Scientist: Which surface of the DUF6194 domain-containing protein does this antibody Fv cover?

The target is: MTIAEIITMLQELDGTLVWRPGPGDGSPEIAWGDVFCYYAPDQVVPATGQPFATIVVKDYPGDDRSRLDRPDTFRVNVAAGRQEFIDRLGRQPRDAEPPGTDPSRSDTVMAHPVYGELGWLAVVNPGRRTEADVRALIRKAHSSARNRWQRRTVPRH

The starting Fv is: VH: EVQLVQSGAEVKKPGESLKISCKGSGYTFTDYSVGWVRQMPGKGLEWMGMILAQVDRKYYSEKFKVQVTISADKSISTAYLQWSSLKASDTAMYYCARSTDGGTGEFDYWGQGTLVTVSS VL: DIVMTQTPLSLSVTPGQPASISCRSSQSLLNLLDQLALHWYLQKPGQSPQLLIYEASKRASGVPDRFSGSGSGTDFTLKISRVEAEDVGVYYCMQFFDDPATFGQGTKVEIK

Predicted starting complex, target first:
């Protein structure tokens, strides 16, 4: 899967905002060139909401184990949640990472190297092995974000 | 320049309704969220919720979401906090504060507070 | 909910001496934009809270340079290099990494 194909899929999901930080929008420079996807049907970046999916194209301080500074390398990150994390990896999000875990391995569903303890999953350069998994994970994360938004922003009686 | 001016102190009985206000001036009201913060007598600060009037987007703390309604009238740059049925435990100081959206949610300007007293 | 723990809860300081307040969060406050969603407020006696430090280390407009913030991940510190009489009040840390926003218990700073 290419970055463009993933963005197209995200934009087809109901109520999504695909934000690409850049110069002049007040975003931190380290985030420029990356992609942040929110459930935000009003198309304003949420103050208190996290994105449900991101695409990062470079290493960050404290998040450099995927070695994203390699040519044509990116990582798709998905807010999968606790149950999906357990179903995919066979462990709790806060359990110790298995010995020999390689976060730089491509086309493999893995724990997010930093946010795995919060139930995030990641795939470096999704290919034929993980394309279906990435699509399923994104749809589920979108549904969860939509439900959370509806509970938080709909008036209660 | 930037000011948040809240409605005056209220003395109420349990079961009564109440709507308090927070009027923003000196800035474009719709560019910022307004948050509500409770401080019970002698206690710390508690975030209750927030509204972005531009799109009428409301956020509630789970603790408060069935107790209060947050609203705004952007035509008069005013946010509201409303109870349908007050309890004695709602006795507190209530602050409104302006939040910088799209960032890290800091409250850069605060209203003077509205003291709500609920007693039989 | 993210739990914010402040220490100490009370602090008595001789004027002109330094003061230091710690704030610990139950999880990392580093967001996906590489920003620390941790803020410090001062509530002077009889007043509304006022923003001192945002994003862990950035001073708000009009805040004297004797106030500084630092930290990363889960551990944060507010420092006052030379406490003045006007610095008396209750100091709060707050996270807004995720809703609900949550405050520390407060640290009451008094002059000795």
């Amino acid at each position: 899967m290419t970055i463009a194909e993933i963005i197209t899929m995200l934009q087809e999901l109901d109520g999504t905002l695909v934000w690409r930080p850049g110069p002049g929008d007040g975003s931190p420079e380290i985030a420029w060139g990356d992609v942040f996807c929110y459930y935000a049907p009003d198309q304003v970046v949420p103050a208190t909401g996290q994105p449900f999916a991101t695409i990062v194209v470079k290493d960050y301080p404290g998040d450099d184990r995927s070695r994203l500074d390699r040519p044509d390398t990116f990582r798709v990150n998905v807010a999968a949640g606790r149950q999906e994390f357990i179903d995919r990896l066979g462990r709790q999000p806060r359990d110790a990472e298995p010995p020999g875990t390689d976060p730089s391995r491509s086309d493999t569903v893995m724990a997010h190297p930093v946010y795995g303890e919060l139930g995030w999953l990641a795939v470096v350069n999704p290919g034929r092995r993980t394309e279906a998994d990435v699509r399923a994970l994104i749809r589920k994360a979108h549904s969860s974000a939509r439900n959370r938004w509806q509970r938080r922003t709909v008036p209660r009686h | 320049e930037v000011q948040l001016v809240q409605s005056g102190a209220e003395v109420k009985k349990p079961g009564e309704s109440l709507k308090i206000s927070c009027k923003g001036s000196g800035y474009t009201f719709t560019d910022y969220s307004v948050g509500w913060v409770r401080q019970m007598p002698g206690k710390g600060l508690e975030w209750m919720g927030m509204i972005l009037a531009q799109v009428d987007r409301k956020y509630y703390s789970e603790k408060f979401k069935v107790q209060v309604t947050i609203s705004a009238d952007k035509s008069i740059s005013t946010a509201y906090l409303q109870w349908s049925s007050l309890k004695a435990s709602d006795t507190a100081m209530y602050y409104c504060a302006r939040s910088t959206d799209g960032g890290t949610g800091e409250f850069d300007y605060w209203g003077q507070g509205t003291l709500v007293t609920v007693s039989s | 909910d993210i739990v914010m723990t402040q220490t100490p809860l009370s602090l008595s300081v001789t004027p002109g001496q330094p003061a230091s307040i710690s704030c610990r969060s139950s999880q990392s406050l580093l967001n996906l934009l590489d920003q620390l969603a941790l803020h410090w407020y001062l509530q002077k006696p009889g007043q509304s809270p006022q923003l001192l430090i945002y994003e862990a280390s950035k001073r708000a407009s009009g805040v004297p340079d004797r106030f500084s913030g630092s930290g990363s991940g889960t551990d944060f510190t507010l420092k006052i290099s030379r406490v003045e009489a006007e610095d008396v009040g209750v100091y709060y840390c707050m996270q807004f990494f995720d809703d609900p926003a949550t405050f520390g218990q407060g640290t009451k700073v008094e002059i000795k």

Colleague: A patch of loops, strands and helices offering aromatic rings, exposed backbone and charged side chains. All structures and binding effects here are computed, not measured. Numbering is sequential along each chain.

Scientist: Light-chain Phe97 makes a backbone hydrogen bond with target Gln50. Is p.Phe97Tyr predicted to be enhancing, neutral or detrimental?

Colleague: Strongly detrimental. No reliable pose emerges, but the added hydroxyl may be poorly accommodated.

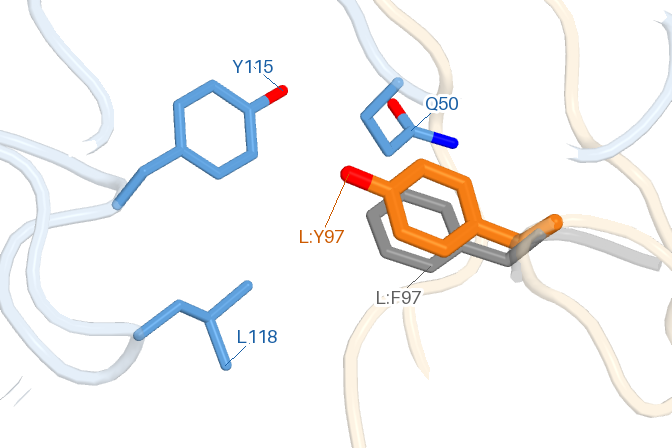
Light-chain p.Phe97Tyr overlaid on the earlier pose, with the old side chain gray, the new orange, and target Gln50, Tyr115 and Leu118 blue. These views use one predicted model apiece and draw its polar contacts as dashes; some don't hold up in repeat predictions, and the text doesn't count them.

Scientist: Light-chain Asp99 touches target Thr48 and forms a salt bridge with Arg152. Does p.Asp99Asn reduce predicted affinity?

Colleague: Yes, it does, and the pose becomes uncertain. Asparagine is similar in size but neutral, so losing the salt bridge probably explains it.

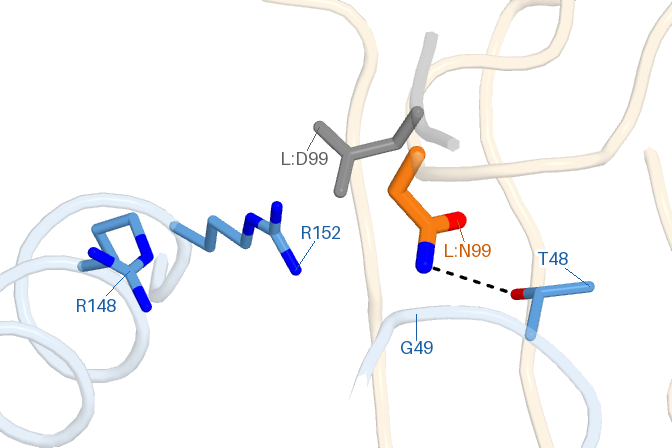
Light-chain p.Asp99Asn with target Thr48, Gly49, Arg148 and Arg152.

Scientist: Light-chain Asn31 has a backbone hydrogen bond with target Tyr115. What does p.Asn31Met do to the interaction?

Colleague: It loosens the modelled interaction greatly, leaving no dependable pose. A short, polar side chain may help shape this loop for that bond.

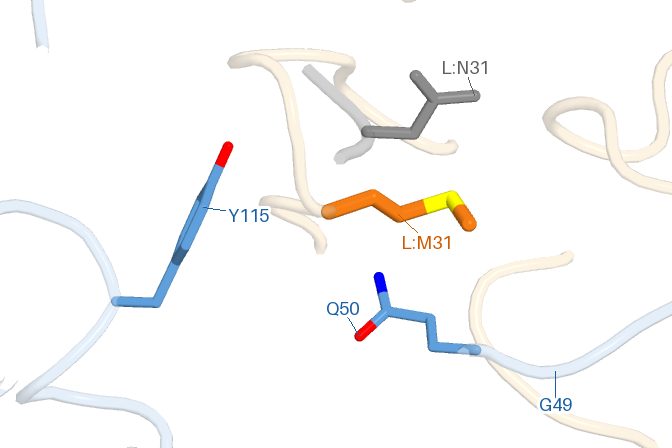
Light-chain p.Asn31Met with target Gly49, Gln50 and Tyr115.

Scientist: Heavy-chain Gly103 has no consistent target contact. Suppose I claim p.Gly103Gln binds better. Do the predictions agree?

Colleague: They agree, and this design becomes the incumbent, the base for further changes. Glutamine lies against target Trp19 and hydrogen-bonds to Tyr38, apparently reaching surface that glycine cannot.

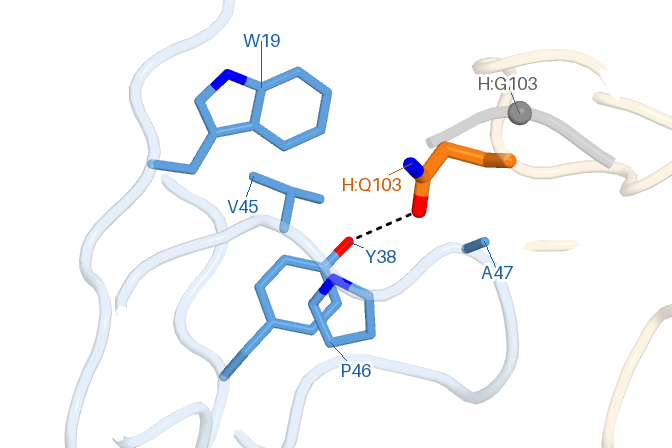
Heavy-chain p.Gly103Gln with target Trp19, Tyr38, Val45, Pro46 and Ala47.

Scientist: Heavy-chain Gln54 grazes target Val44, and light-chain Asn31 bonds with target Tyr115. How would you classify heavy-chain p.Gln54Asn plus light-chain p.Asn31Leu?

Colleague: As very detrimental to predicted affinity, with no trustworthy pose. Neither change is isolated, though the result fits light-chain position 31 disfavoring hydrophobic replacements.

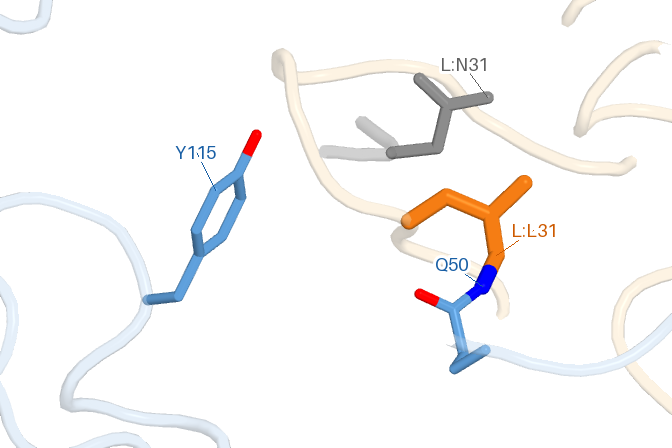
Light-chain p.Asn31Leu with target Gln50 and Tyr115.

Scientist: Light-chain Phe97 rests against target Gln50, besides making its backbone bond. Does p.Phe97Trp reduce affinity?

Colleague: No, predicted affinity rises sharply, making this the incumbent. Tryptophan keeps those contacts, reaches target Leu118 and adds a backbone-to-backbone hydrogen bond with Gly49. Light-chain Leu32 and Phe96 gain backbone bonds with target Gln50 and Thr48, respectively, although heavy-chain Arg57 loses some packing. The broader ring may seat both light-chain loops better, which suggests size alone is not tyrosine's problem.

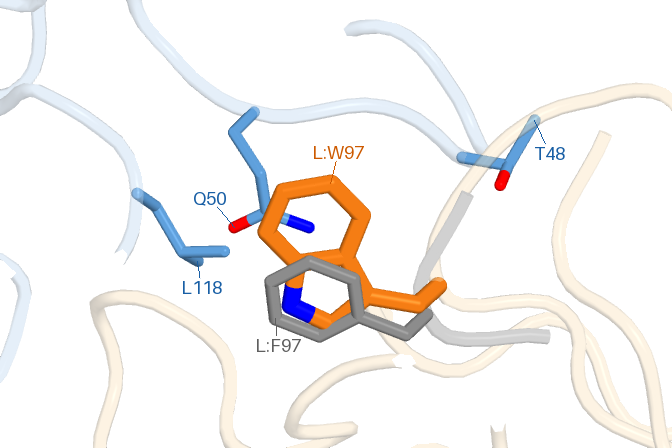
Light-chain p.Phe97Trp with target Thr48, Gln50 and Leu118.

Scientist: Heavy-chain Thr100 only brushes target Ala47. What does p.Thr100Ser do?

Colleague: The computed interaction loosens greatly. Serine makes no lasting contact, and light-chain Gln27 loses its packing against target Leu118. Those contacts hardly explain so large a drop; perhaps threonine's branched side chain supports the loop.

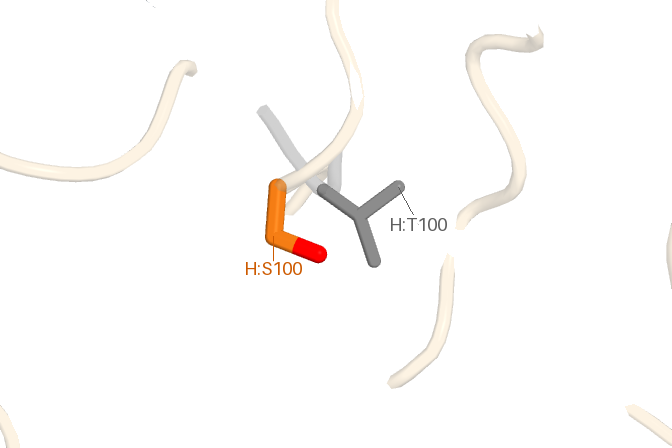
Heavy-chain p.Thr100Ser, with the old binder overlaid on the new pose and no target residue near enough to draw.

Scientist: Heavy-chain Phe107 has no regular target contact. Would you agree that heavy-chain p.Phe107Leu together with p.Thr100Ser beats the incumbent?

Colleague: I disagree; predicted binding is far worse, and the pose is unresolved. The serine change is damaging alone, so leucine's own effect is unclear.

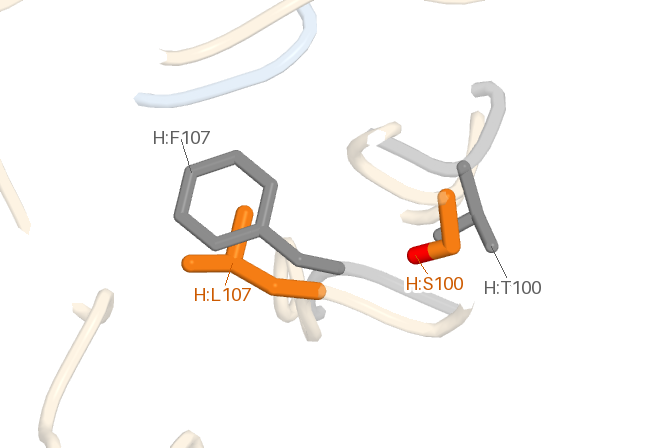
Heavy-chain p.Thr100Ser and p.Phe107Leu, with no target residue near enough to draw.

Scientist: In the incumbent, neither heavy-chain Ser99 nor Asp101 steadily touches the target. Is p.Ser99Leu with p.Asp101Lys enhancing, neutral or detrimental?

Colleague: Enhancing, by prediction, so both join the incumbent. Leucine lightly touches target Ala47 and Thr48, while lysine finds no steady partner. Better filling of space or the altered loop charge might help, but neither change can take the credit alone.

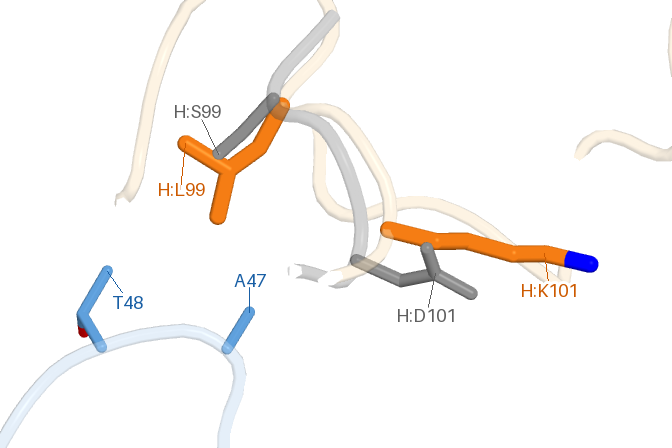
Heavy-chain p.Ser99Leu and p.Asp101Lys with target Ala47 and Thr48.

Scientist: Heavy-chain Gly105 skims target Ala47 and Thr48. Does p.Gly105Asp lower affinity?

Colleague: Yes, predicted affinity falls steeply, with no reliable placement. There may be too little room for a charged side chain, or the loop may need glycine's flexibility.

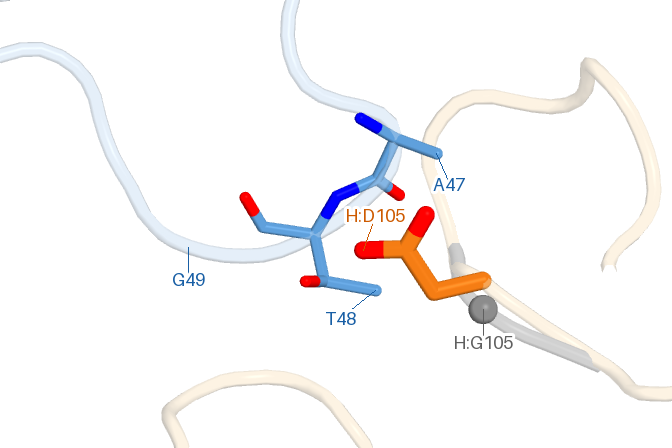
Heavy-chain p.Gly105Asp overlaid on the earlier pose, with target Ala47, Thr48 and Gly49.

Scientist: Light-chain Asp98 forms a salt bridge with target Arg148. What happens with p.Asp98Glu?

Colleague: Nothing notable; the modelled interaction holds, and the incumbent stays. Glutamate loses the bridge and just grazes target Gly49. That bridge may be dispensable because light-chain Asp99 pairs with the same arginine.

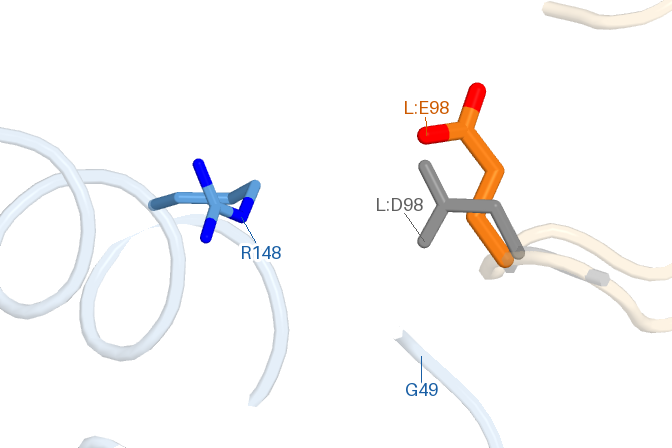
Light-chain p.Asp98Glu with target Gly49 and Arg148.

Scientist: Light-chain Asp99 bridges target Arg148 and Arg152, with packing and a backbone bond to the latter. I claim p.Asp99Glu binds better. Agree or disagree?

Colleague: Disagree; it is predicted to be about equal, so aspartate stays. Glutamate keeps the target Arg152 contacts and trades the Arg148 bridge for a hydrogen bond to Thr48. Light-chain Asp34 also loses contact with target Pro61. Keeping the negative charge seems to matter more than side-chain length.

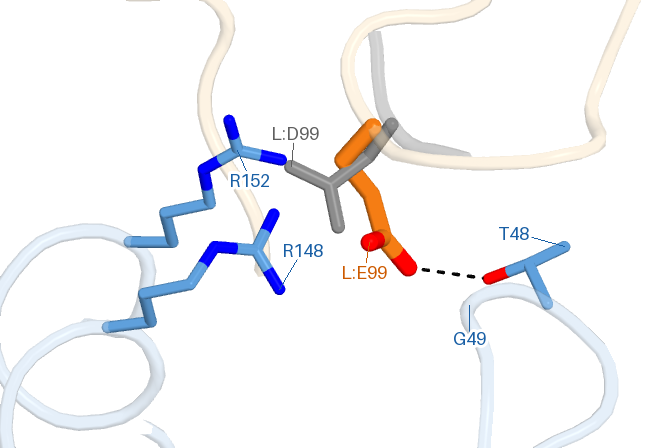
Light-chain p.Asp99Glu with target Thr48, Gly49, Arg148 and Arg152.

Scientist: Beside that bridging aspartate, light-chain Pro100 just reaches target Arg152. How do you classify light-chain p.Asp99Thr plus p.Pro100Tyr?

Colleague: Strongly detrimental to computed affinity. Threonine hydrogen-bonds to target Arg152 and tyrosine leans against it, but position 99's salt bridges vanish. Light-chain Leu30 loses its backbone bond with target Tyr115, and light-chain Leu32 and Leu33 lose some packing. Lost charge and lost proline rigidity could both contribute.

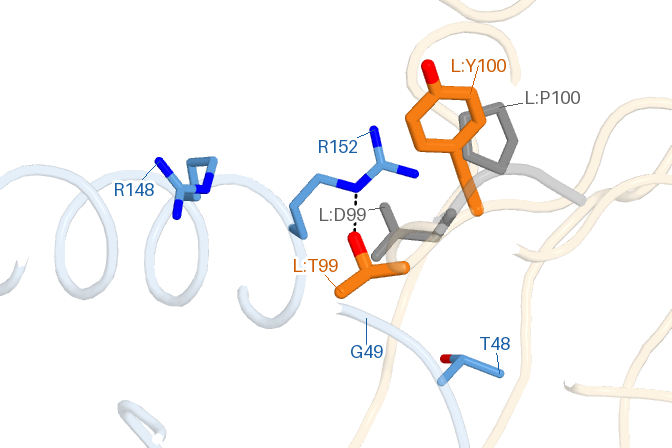
Light-chain p.Asp99Thr and p.Pro100Tyr with target Thr48, Gly49, Arg148 and Arg152.

Scientist: Heavy-chain Tyr59 sits against target Thr153. Does p.Tyr59Phe reduce affinity?

Colleague: No, predicted affinity is about the same, and tyrosine stays. Phenylalanine touches target Trp149, Arg152 and Thr153, and heavy-chain Arg57 also meets that tryptophan. Light-chain Asp99 swaps its backbone bond with target Arg152 for a hydrogen bond to Thr48. The hydroxyl appears unnecessary.

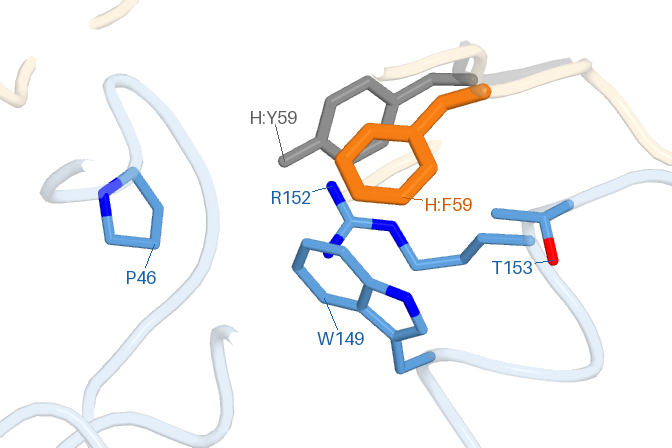
Heavy-chain p.Tyr59Phe with target Pro46, Trp149, Arg152 and Thr153.

Scientist: Light-chain Leu32 nestles among target Phe36, Gln50, Pro51, Thr54, Tyr115 and Trp120, with a backbone bond to Gln50. What does p.Leu32Met do?

Colleague: Little; the predicted interaction holds, and leucine stays. Methionine keeps all those partners except target Thr54. Heavy-chain Tyr59 gains contact with target Arg152, while light-chain Asp99 loses its backbone bond there. This largely aromatic pocket seems to accept either hydrophobic side chain.

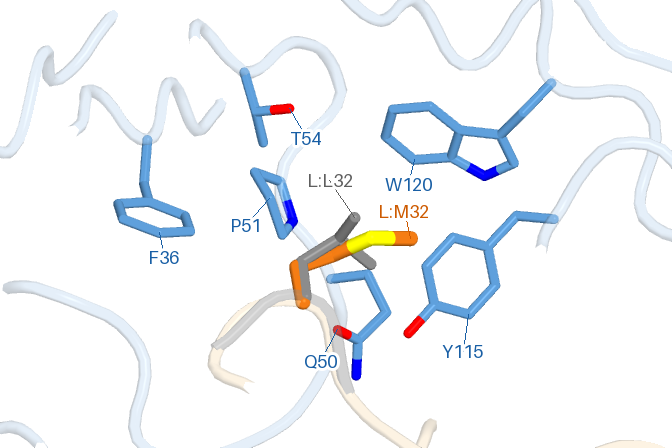
Light-chain p.Leu32Met with target Phe36, Gln50, Pro51, Thr54, Tyr115 and Trp120.

Scientist: Which design ranks best overall?

Colleague: The one carrying heavy-chain p.Ser99Leu, p.Asp101Lys and p.Gly103Gln with light-chain p.Phe97Trp. It is predicted to bind far better than the start, and its interface is modelled with confidence.

Its sequence is: VH: EVQLVQSGAEVKKPGESLKISCKGSGYTFTDYSVGWVRQMPGKGLEWMGMILAQVDRKYYSEKFKVQVTISADKSISTAYLQWSSLKASDTAMYYCARLTKGQTGEFDYWGQGTLVTVSS VL: DIVMTQTPLSLSVTPGQPASISCRSSQSLLNLLDQLALHWYLQKPGQSPQLLIYEASKRASGVPDRFSGSGSGTDFTLKISRVEAEDVGVYYCMQFWDDPATFGQGTKVEIK

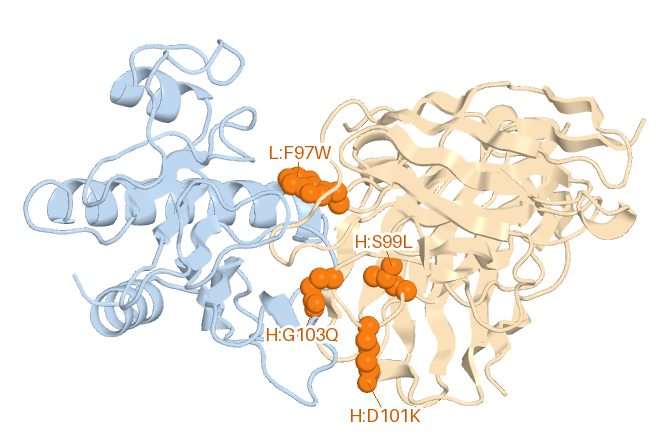
The final complex, with the target pale blue, the binder pale orange and side chains that differ from the start as orange spheres.

Scientist: So what does this target want from a binder?

Colleague: The predictions favor an interface carried largely by the light chain. That means tryptophan at light-chain 97 against target Gln50 and Leu118, leucine or methionine at light-chain 32 in the aromatic pocket, and an acidic residue at light-chain 99 facing target Arg152.

On the heavy chain, they favor glutamine at 103, reaching target Trp19, and the heavy-chain pair Leu99 and Lys101. Heavy-chain 59 takes tyrosine or phenylalanine. Heavy-chain Arg57 supplies a salt bridge to target Asp42, though no design tests it.

They disfavor tyrosine at light-chain 97, hydrophobic replacements for light-chain Asn31 and removing the charge at light-chain 99. They also favor keeping heavy-chain Thr100 and Gly105, where sparse target contact does not make a change safe.